Interviewer: The target is the accessory Sec system protein Asp3 from Staphylococcus: MQTKYAMPILWRNTNKETYQHGSRIQFHSNGTYFENQLMPSGLQIHLWTMTTQFDQDGCTPNLPILKRGGHYRLIFEVEAHPVESVYFILTFYRKNDTKIKQLMMNHGPKDFEYPKEAYRYDIRMMNASCHRLTFKRMVLTEVQLNDDIQPTLACYDDMVKQVNHIIQRTRALQNANSF

The starting design is a 68-residue minibinder: MRYRLLRTVRLIARDGNPGWRFDVEADAFDDEDDDGNPILVVHAMVDIYREGEDEPYQVIYLPFFFPR

Here is the predicted structure of the unmutated complex.
């Protein structure tokens, strides 16, 4: 039984929600560099979303699905220049996409409860006069672990198929980027 | 059983993708579908590496939903 379960969240690609106008973005194996000295404060640098169906949006599923009513800790491994020039907004949504609440976080570990009525959540990195930053990761951990439930054999077969599909898609994206 | 599943998934993924290494962890918990019917959620974390690298190229989170 695990006493701590860590879920790293990386930034390894742009998406339609990434602020790219005048930006220099470099994805490295040990972190992601972002630079833009002309980006207005209060605008979004990047959005991480949770998806419940991988192939509908063409999005990489970067956020884990959370247990309703679960308690979590989010840790930021981000270096911004000037210091404290980025902040994060965590937003929880009902099934009808209305907001339950938002949490603003600027550094350090932050504990939160995943609301019982939440259907999905997202995390936005926001500009507060940042000139440049290095994003290594966010780390999401569950503060209290429930007992594990063992999946059936049918669950495992389907999981293997979907993992292989994601791996092949990821490999195709890597090959395209290498040219 | 959990350890055996994870080891089996890792071996299958590696065999189909030369030059890449994959570490998979899975967890499971109870939830409800849109109609309130009980489901099992299986949540897989897939760490994707280029072979020989210590840092992941990417980490992916896959939910799977099964009727109870």
């Amino acid at each position: 039984m695990q006493t701590k379960y860590a879920m790293p969240i990386l930034w390894r690609n742009t998406n339609k929600e990434t602020y790219q106008h005048g930006s220099r973005i470099q994805f490295h194996s040990n972190g992601t560099y972002f630079e833009n000295q002309l980006m207005p404060s209060g605008l979004q640098i990047h959005l991480w979303t949770m998806t419940t169906q991988f192939d509908q949006d063409g999005c990489t599923p970067n956020l884990p699905i959370l247990k309703r009513g679960g308690h979590y800790r989010l840790i930021f491994e981000v270096e911004a220049h000037p210091v404290e020039s980025v902040y994060f907004i965590l937003t929880f949504y009902r099934k009808n996409d209305t907001k339950i609440k938002q949490l603003m976080m600027n550094h350090g570990p932050k504990d939160f409860e995943y609301p019982k009525e939440a259907y999905r959540y997202d995390i936005r990195m926001m500009n507060a006069s940042c000139h440049r930053l290095t994003f290594k990761r966010m780390v999401l951990t569950e503060v209290q672990l429930n007992d594990d439930i063992q999946p059936t054999l049918a669950c495992y077969d389907d999981m293997v198929k979907q993992v292989n599909h994601i791996i092949q898609r990821t490999r195709a994206l890597q090959n395209a980027n290498s040219f | 059983m959990r350890y055996r599943l994870l080891r089996t998934v890792r071996l299958i993924a590696r065999d189909g993708n030369p030059g890449w290494r994959f570490d998979v962890e899975a967890d499971a918990f109870d939830d409800e579908d849109d109609d309130g019917n009980p489901i099992l959620v299986v949540h897989a974390m897939v760490d994707i590496y280029r072979e020989g690298e210590d840092e992941p190229y990417q980490v992916i989170y896959l939910p799977f939903f099964f009727p109870r």

Where do they meet?

Designer: The binder's strands lie against target loops around Pro8, Ile65 and Pro151, and against a helical stretch running from Met159 to Gln174. Every structure and outcome here is a computational estimate, with no measurement behind it.

Interviewer: Is binding impaired by mutating the binder's alanine 28 to isoleucine?

Designer: Yes, it's predicted to be impaired. Alanine, in the second strand, rests against target Pro151, while the variant cannot be placed reliably. Branching so near the backbone may fit badly, but that is an inference.

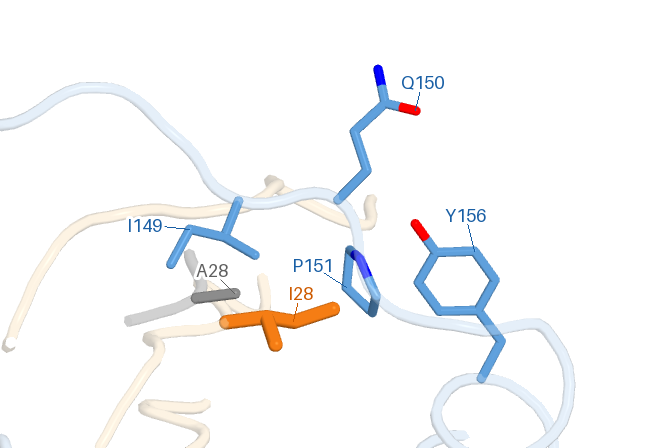
Alanine 28 (gray) to isoleucine (orange), overlaid on the earlier pose, with target Ile149, Pro151 and Tyr156 in blue. These views use one predicted model apiece and draw its polar contacts as dashes; the text goes by what most predictions agree on, which may be fewer bonds.

Interviewer: Tighter or looser binding after valine 59 to threonine?

Designer: Neither, really, in the model. This fourth-strand valine sits against target Pro8 and Leu10, which the more polar threonine only grazes. The pose shifts and binder Asp27 loses its salt bridge to target Lys67, apparently at little cost. Valine stays.

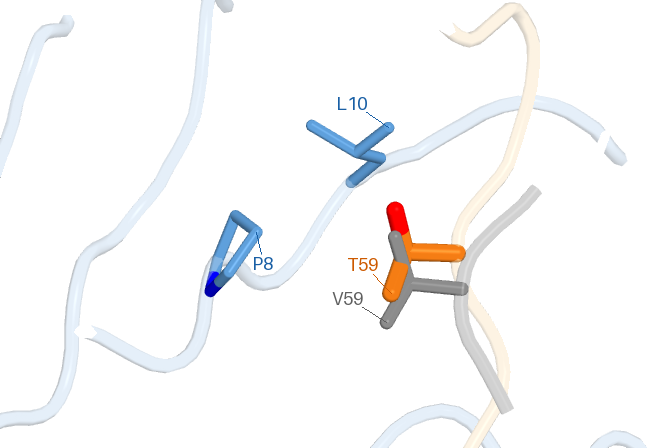
Valine 59 to threonine, beside target Pro8 and Leu10.

Interviewer: Is binding preserved in the tyrosine 61 to alanine variant?

Designer: No, predicted binding is reduced. From the fourth strand, tyrosine contacts target Met7, Pro8, Leu63 and Pro64 and hydrogen-bonds to the Pro8 backbone. With alanine, no dependable pose emerges, probably because a methyl group replaces neither ring nor hydroxyl.

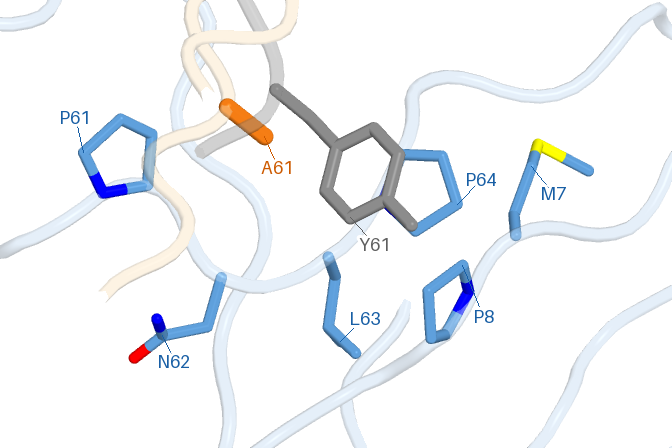
Tyrosine 61 to alanine, overlaid on the earlier pose, with target Met7, Pro8, Leu63 and Pro64.

Interviewer: How would binding shift with aspartate 31 to glutamate?

Designer: It's expected to stay level, so aspartate remains. Its salt bridge from the second strand to target Arg68 becomes simple packing with the longer glutamate. The binder also moves, parting its Asp27 from the like-charged target Glu142, which may compensate.

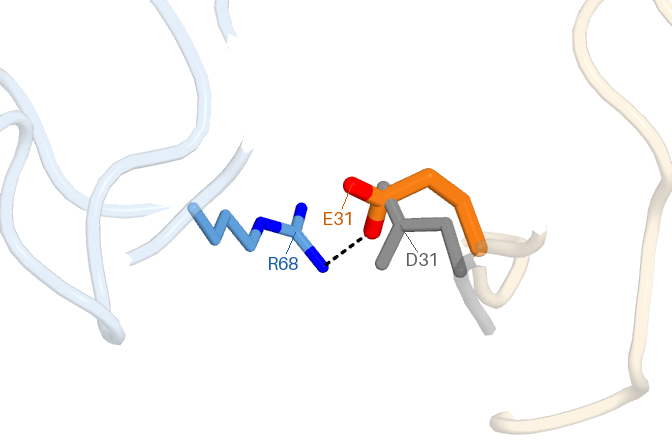
Aspartate 31 to glutamate, beside target Arg68.

Interviewer: Rank valine 41 to isoleucine against the incumbent, the best design so far. Which binds more strongly?

Designer: The incumbent, still the starting design, is predicted to. Its third-strand valine touches target Ile65, and the variant's placement is uncertain. There may be no room for an extra carbon.

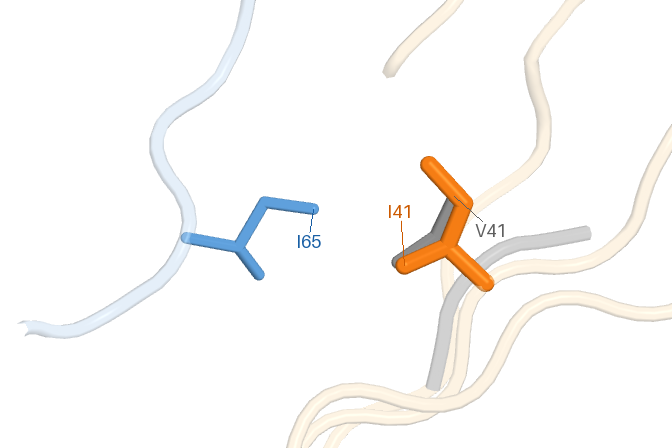
Valine 41 to isoleucine, overlaid on the earlier pose, with target Ile65.

Interviewer: Is binding impaired by histidine 43 to asparagine?

Designer: Not at all; predicted binding is greatly enhanced, and this becomes the incumbent. Both residues reach from the third strand to target Pro64 and Ile65. Elsewhere, binder Met1 and Tyr57 pick up target Gln150 and Phe179, while the salt bridge to target Lys67 goes. An amide may suit this loop better than a ring, though the contacts hardly explain so large a gain.

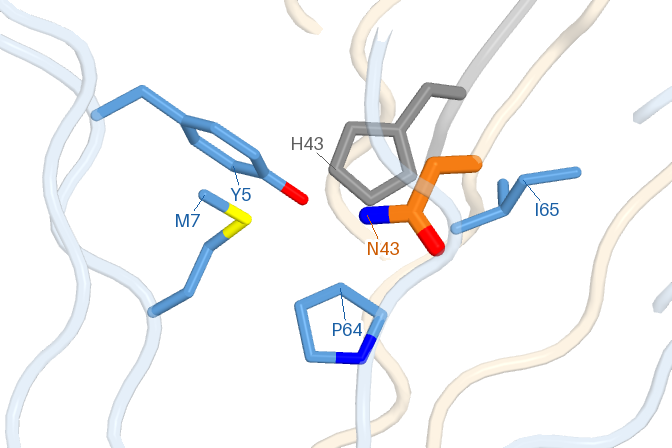
Histidine 43 to asparagine, with target Tyr5, Met7, Pro64 and Ile65.

Interviewer: Tighter or looser after tyrosine 3 to phenylalanine?

Designer: Neither, by the prediction, so tyrosine stays. It has no steady partner from its place in the first strand. Without the hydroxyl, the ring meets target Pro151, to no evident benefit.

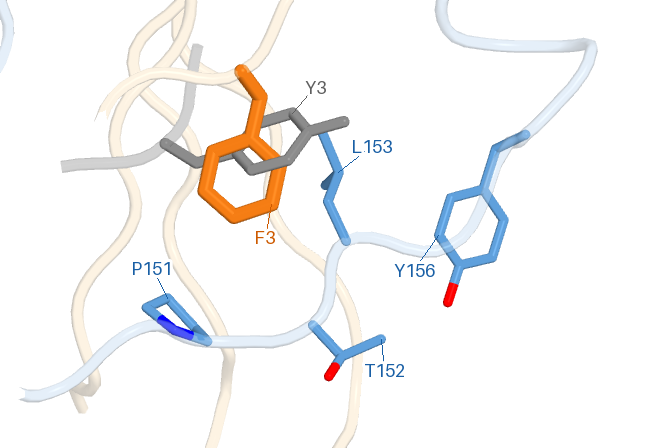
Tyrosine 3 to phenylalanine, near target Pro151, Leu153 and Tyr156.

Interviewer: Is binding preserved with leucine 11 to isoleucine?

Designer: Yes, essentially preserved in the model. The first-strand leucine skims target Asn164, whereas isoleucine settles against Ile167 on that helix. Contacts come and go elsewhere, perhaps cancelling out, and leucine is kept.

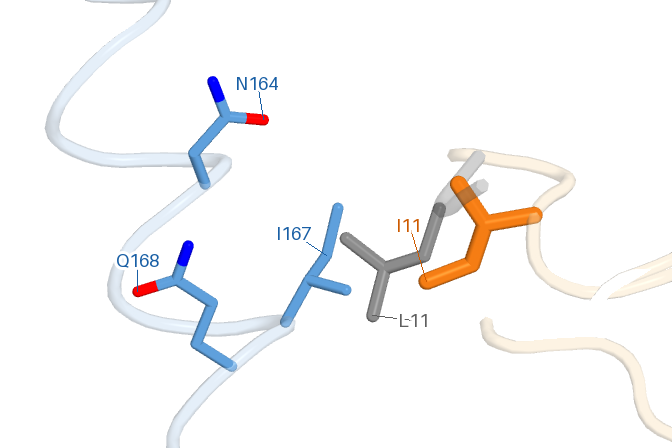
Leucine 11 to isoleucine, with target Asn164, Ile167 and Gln168.

Interviewer: How would binding shift if the binder took on glutamate 25 to tryptophan?

Designer: It's predicted to strengthen, and the mutation carries forward. Glutamate, in the second strand, makes no lasting contact, but tryptophan lies along target Gln2, Thr3 and Lys4. The pose adjusts, and binder Tyr3 forms a backbone hydrogen bond with target Lys4. The broad ring plausibly gives the target's N-terminal segment a surface to settle on.

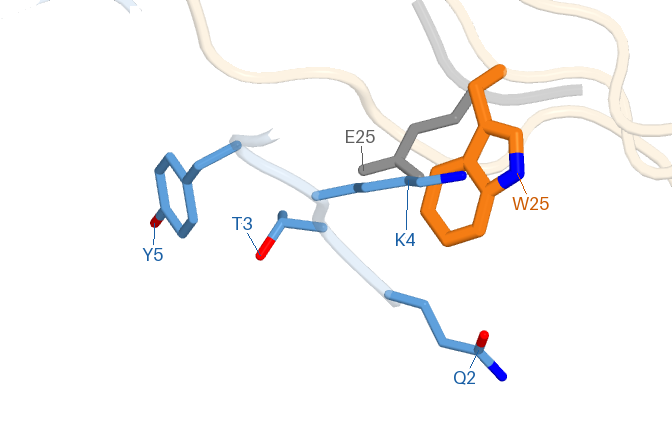
Glutamate 25 to tryptophan, with target Gln2, Thr3, Lys4 and Tyr5.

Interviewer: Which binds more strongly, asparagine 43 to glutamine or the incumbent?

Designer: The variant appears stronger in the model and takes over. Asparagine by now touches target Ile65 and hydrogen-bonds to its backbone. Glutamine keeps both interactions and adds target Pro64. Its extra methylene may let it pack while still bonding, although contacts also change elsewhere.

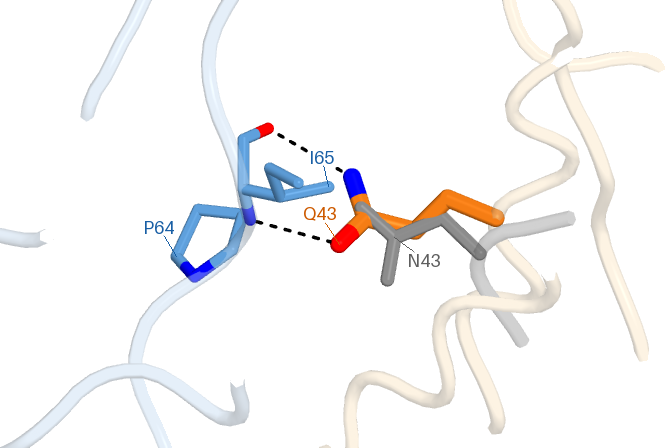
Asparagine 43 to glutamine, beside target Pro64 and Ile65.

Interviewer: Is binding impaired by alanine 28 to tryptophan?

Designer: No, it's predicted to be preserved; alanine stays. Alanine contacts target Ile149 and Pro151 and pairs backbones with the former. Tryptophan instead covers target Gln150, Pro151 and Leu153, hydrogen-bonding to the Pro151 backbone. Isoleucine's trouble may therefore have been shape more than size, though that was in an earlier design.

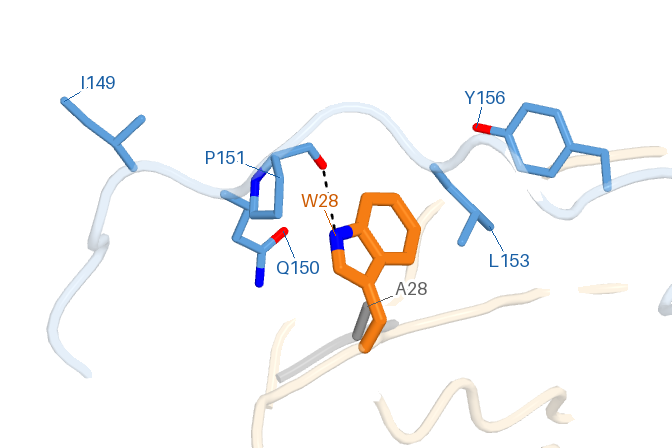
Alanine 28 to tryptophan, with target Ile149, Gln150, Pro151 and Leu153.

Interviewer: Tighter or looser after phenylalanine 66 to asparagine?

Designer: Neither, really, as computed. The fourth-strand ring leans on target Cys155, while asparagine just brushes target Asp158. That hydrophobic contact seems dispensable, but the incumbent stands.

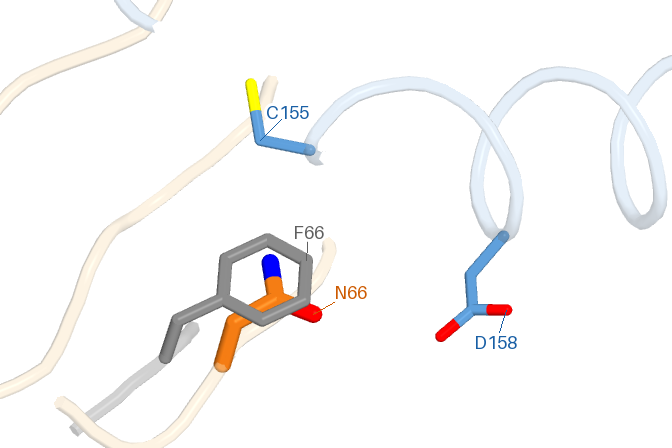
Phenylalanine 66 to asparagine, near target Cys155 and Asp158.

Interviewer: Is binding preserved in the phenylalanine 65 to isoleucine variant?

Designer: No, predicted binding is sharply reduced. This ring engages target Thr52, Gln53 and Ile65, and isoleucine holds none of them. Binder Tyr61, on the same strand, also loses its packing against target Pro8. Hydrophobicity alone seems insufficient without the ring's reach and flat face.

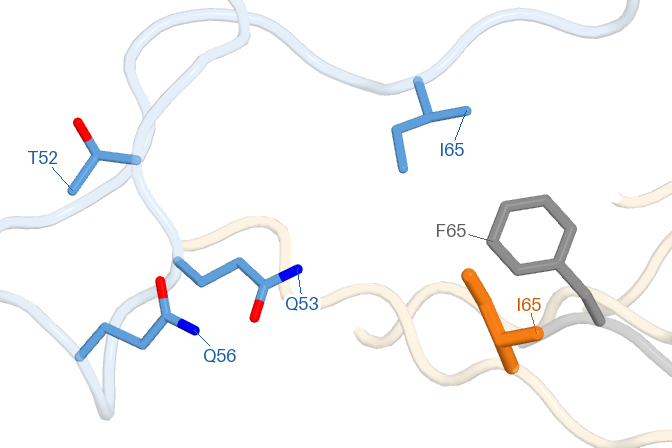
Phenylalanine 65 to isoleucine, with target Thr52, Gln53 and Ile65.

Interviewer: How would binding shift with glycine 16 to leucine?

Designer: It's expected to weaken greatly. The loop glycine has no stable contact. Leucine reaches target Gln174, but the binder moves and its Met1 leaves target Met7, Leu66 and Lys67. Glycine may allow a loop shape that leucine cannot adopt.

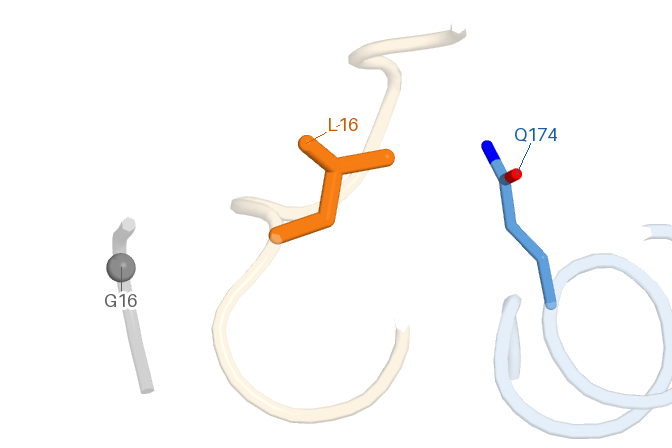
Glycine 16 to leucine near target Gln174, with the old binder overlaid on the new pose.

Interviewer: Rank tryptophan 25 to tyrosine against the incumbent. Which binds more strongly?

Designer: Neither; their predictions look equivalent, so tryptophan remains. Tyrosine gives up target Thr3 but still contacts Gln2 and Lys4, adding a hydrogen bond to Gln2. Either aromatic ring seems to serve.

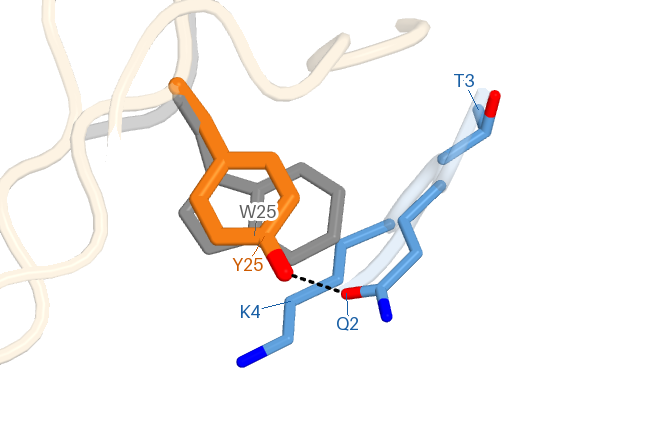
Tryptophan 25 to tyrosine, with target Gln2, Thr3 and Lys4.

Interviewer: Is binding impaired by phenylalanine 22 to tyrosine?

Designer: Yes, severely, in the prediction. The second-strand phenylalanine nestles against target Ile167 and Thr170. Tyrosine sits farther along that helix, at Arg171 and Gln174, and the shifted binder loses contacts at its Met1. The hydroxyl may be costly to bury in the original spot.

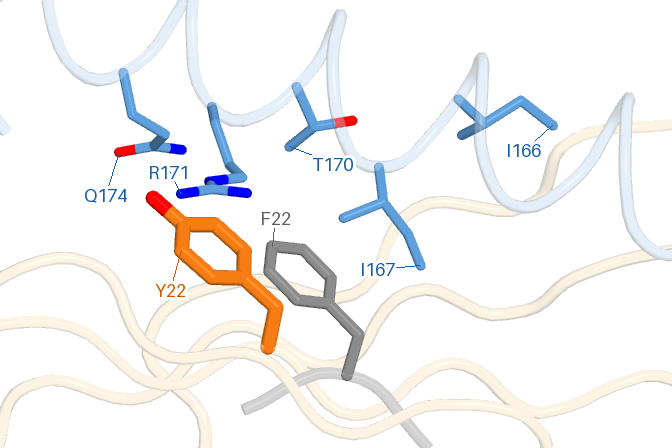
Phenylalanine 22 to tyrosine, with target Ile167, Thr170, Arg171 and Gln174.

Interviewer: Tighter or looser after isoleucine 60 to alanine?

Designer: Neither, as modelled, and isoleucine stays. Its fourth-strand contact with target Ile166 disappears, leaving alanine scarcely touching target Thr60. Gains elsewhere, including a salt bridge from binder Arg2 to target Asp148, may offset that.

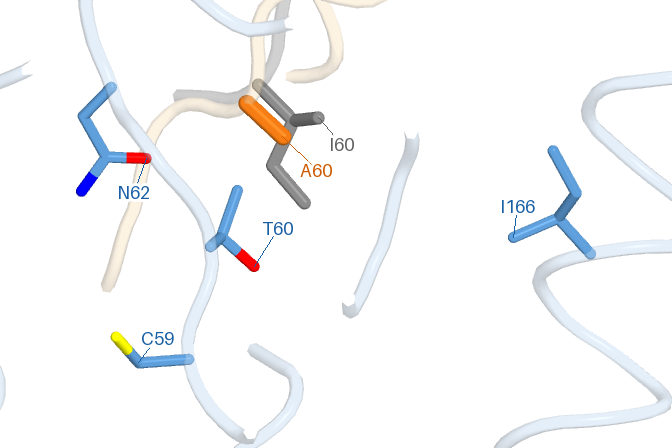
Isoleucine 60 to alanine, near target Thr60 and Ile166.

Interviewer: Is binding preserved with asparagine 17 to threonine?

Designer: Yes, predicted binding is essentially unchanged. Both loop residues touch target Gln174, but only asparagine hydrogen-bonds to its backbone, suggesting that bond adds little. Asparagine is retained.

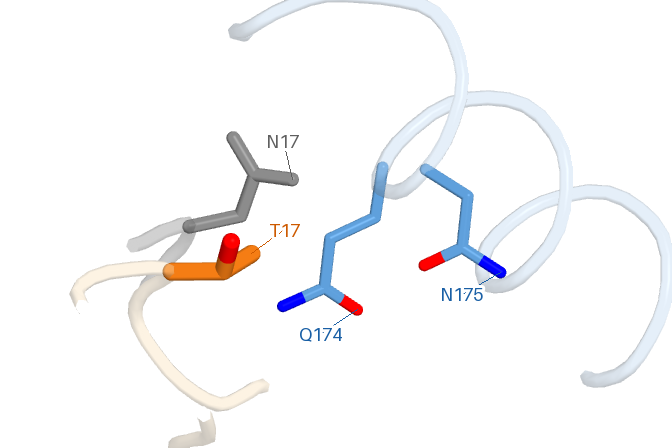
Asparagine 17 to threonine, beside target Gln174 and Asn175.

Interviewer: Which design is best overall?

Designer: The one carrying glutamate 25 to tryptophan and histidine 43 to glutamine, by way of asparagine: MRYRLLRTVRLIARDGNPGWRFDVWADAFDDEDDDGNPILVVQAMVDIYREGEDEPYQVIYLPFFFPR

It is predicted to bind far better than the start, with a confidently modelled interface.

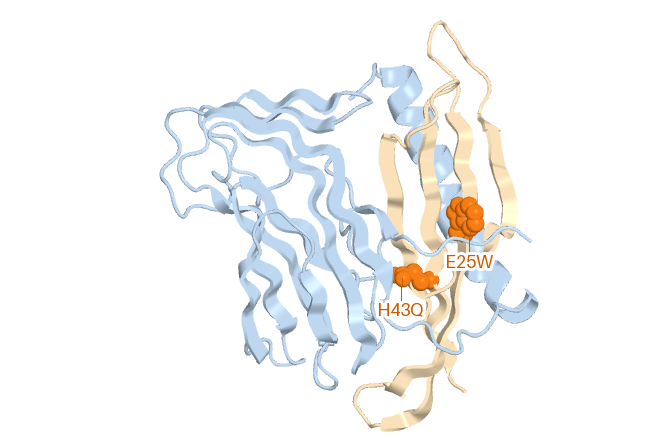
The final complex, with the target pale blue, the binder pale orange and its changed side chains, Trp25 and Gln43, as orange spheres.

Interviewer: So what does this target want from a binder?

Designer: The predictions favor an amide at binder position 43, preferably glutamine, against target Pro64 and Ile65, and tryptophan or tyrosine at 25 along the target's N-terminus. They also favor keeping three binder rings: Tyr61 by target Pro8, Phe65 by target Thr52 and Ile65, and Phe22, without a hydroxyl, on the helix.

They disfavor isoleucine at binder positions 28, 41 and 65, alanine at 61, and leucine in place of Gly16. Positions 3, 11, 17, 31, 59, 60 and 66 tolerate the one substitution tried at each, as 28 tolerates tryptophan, so a contact gained or lost need not change predicted binding.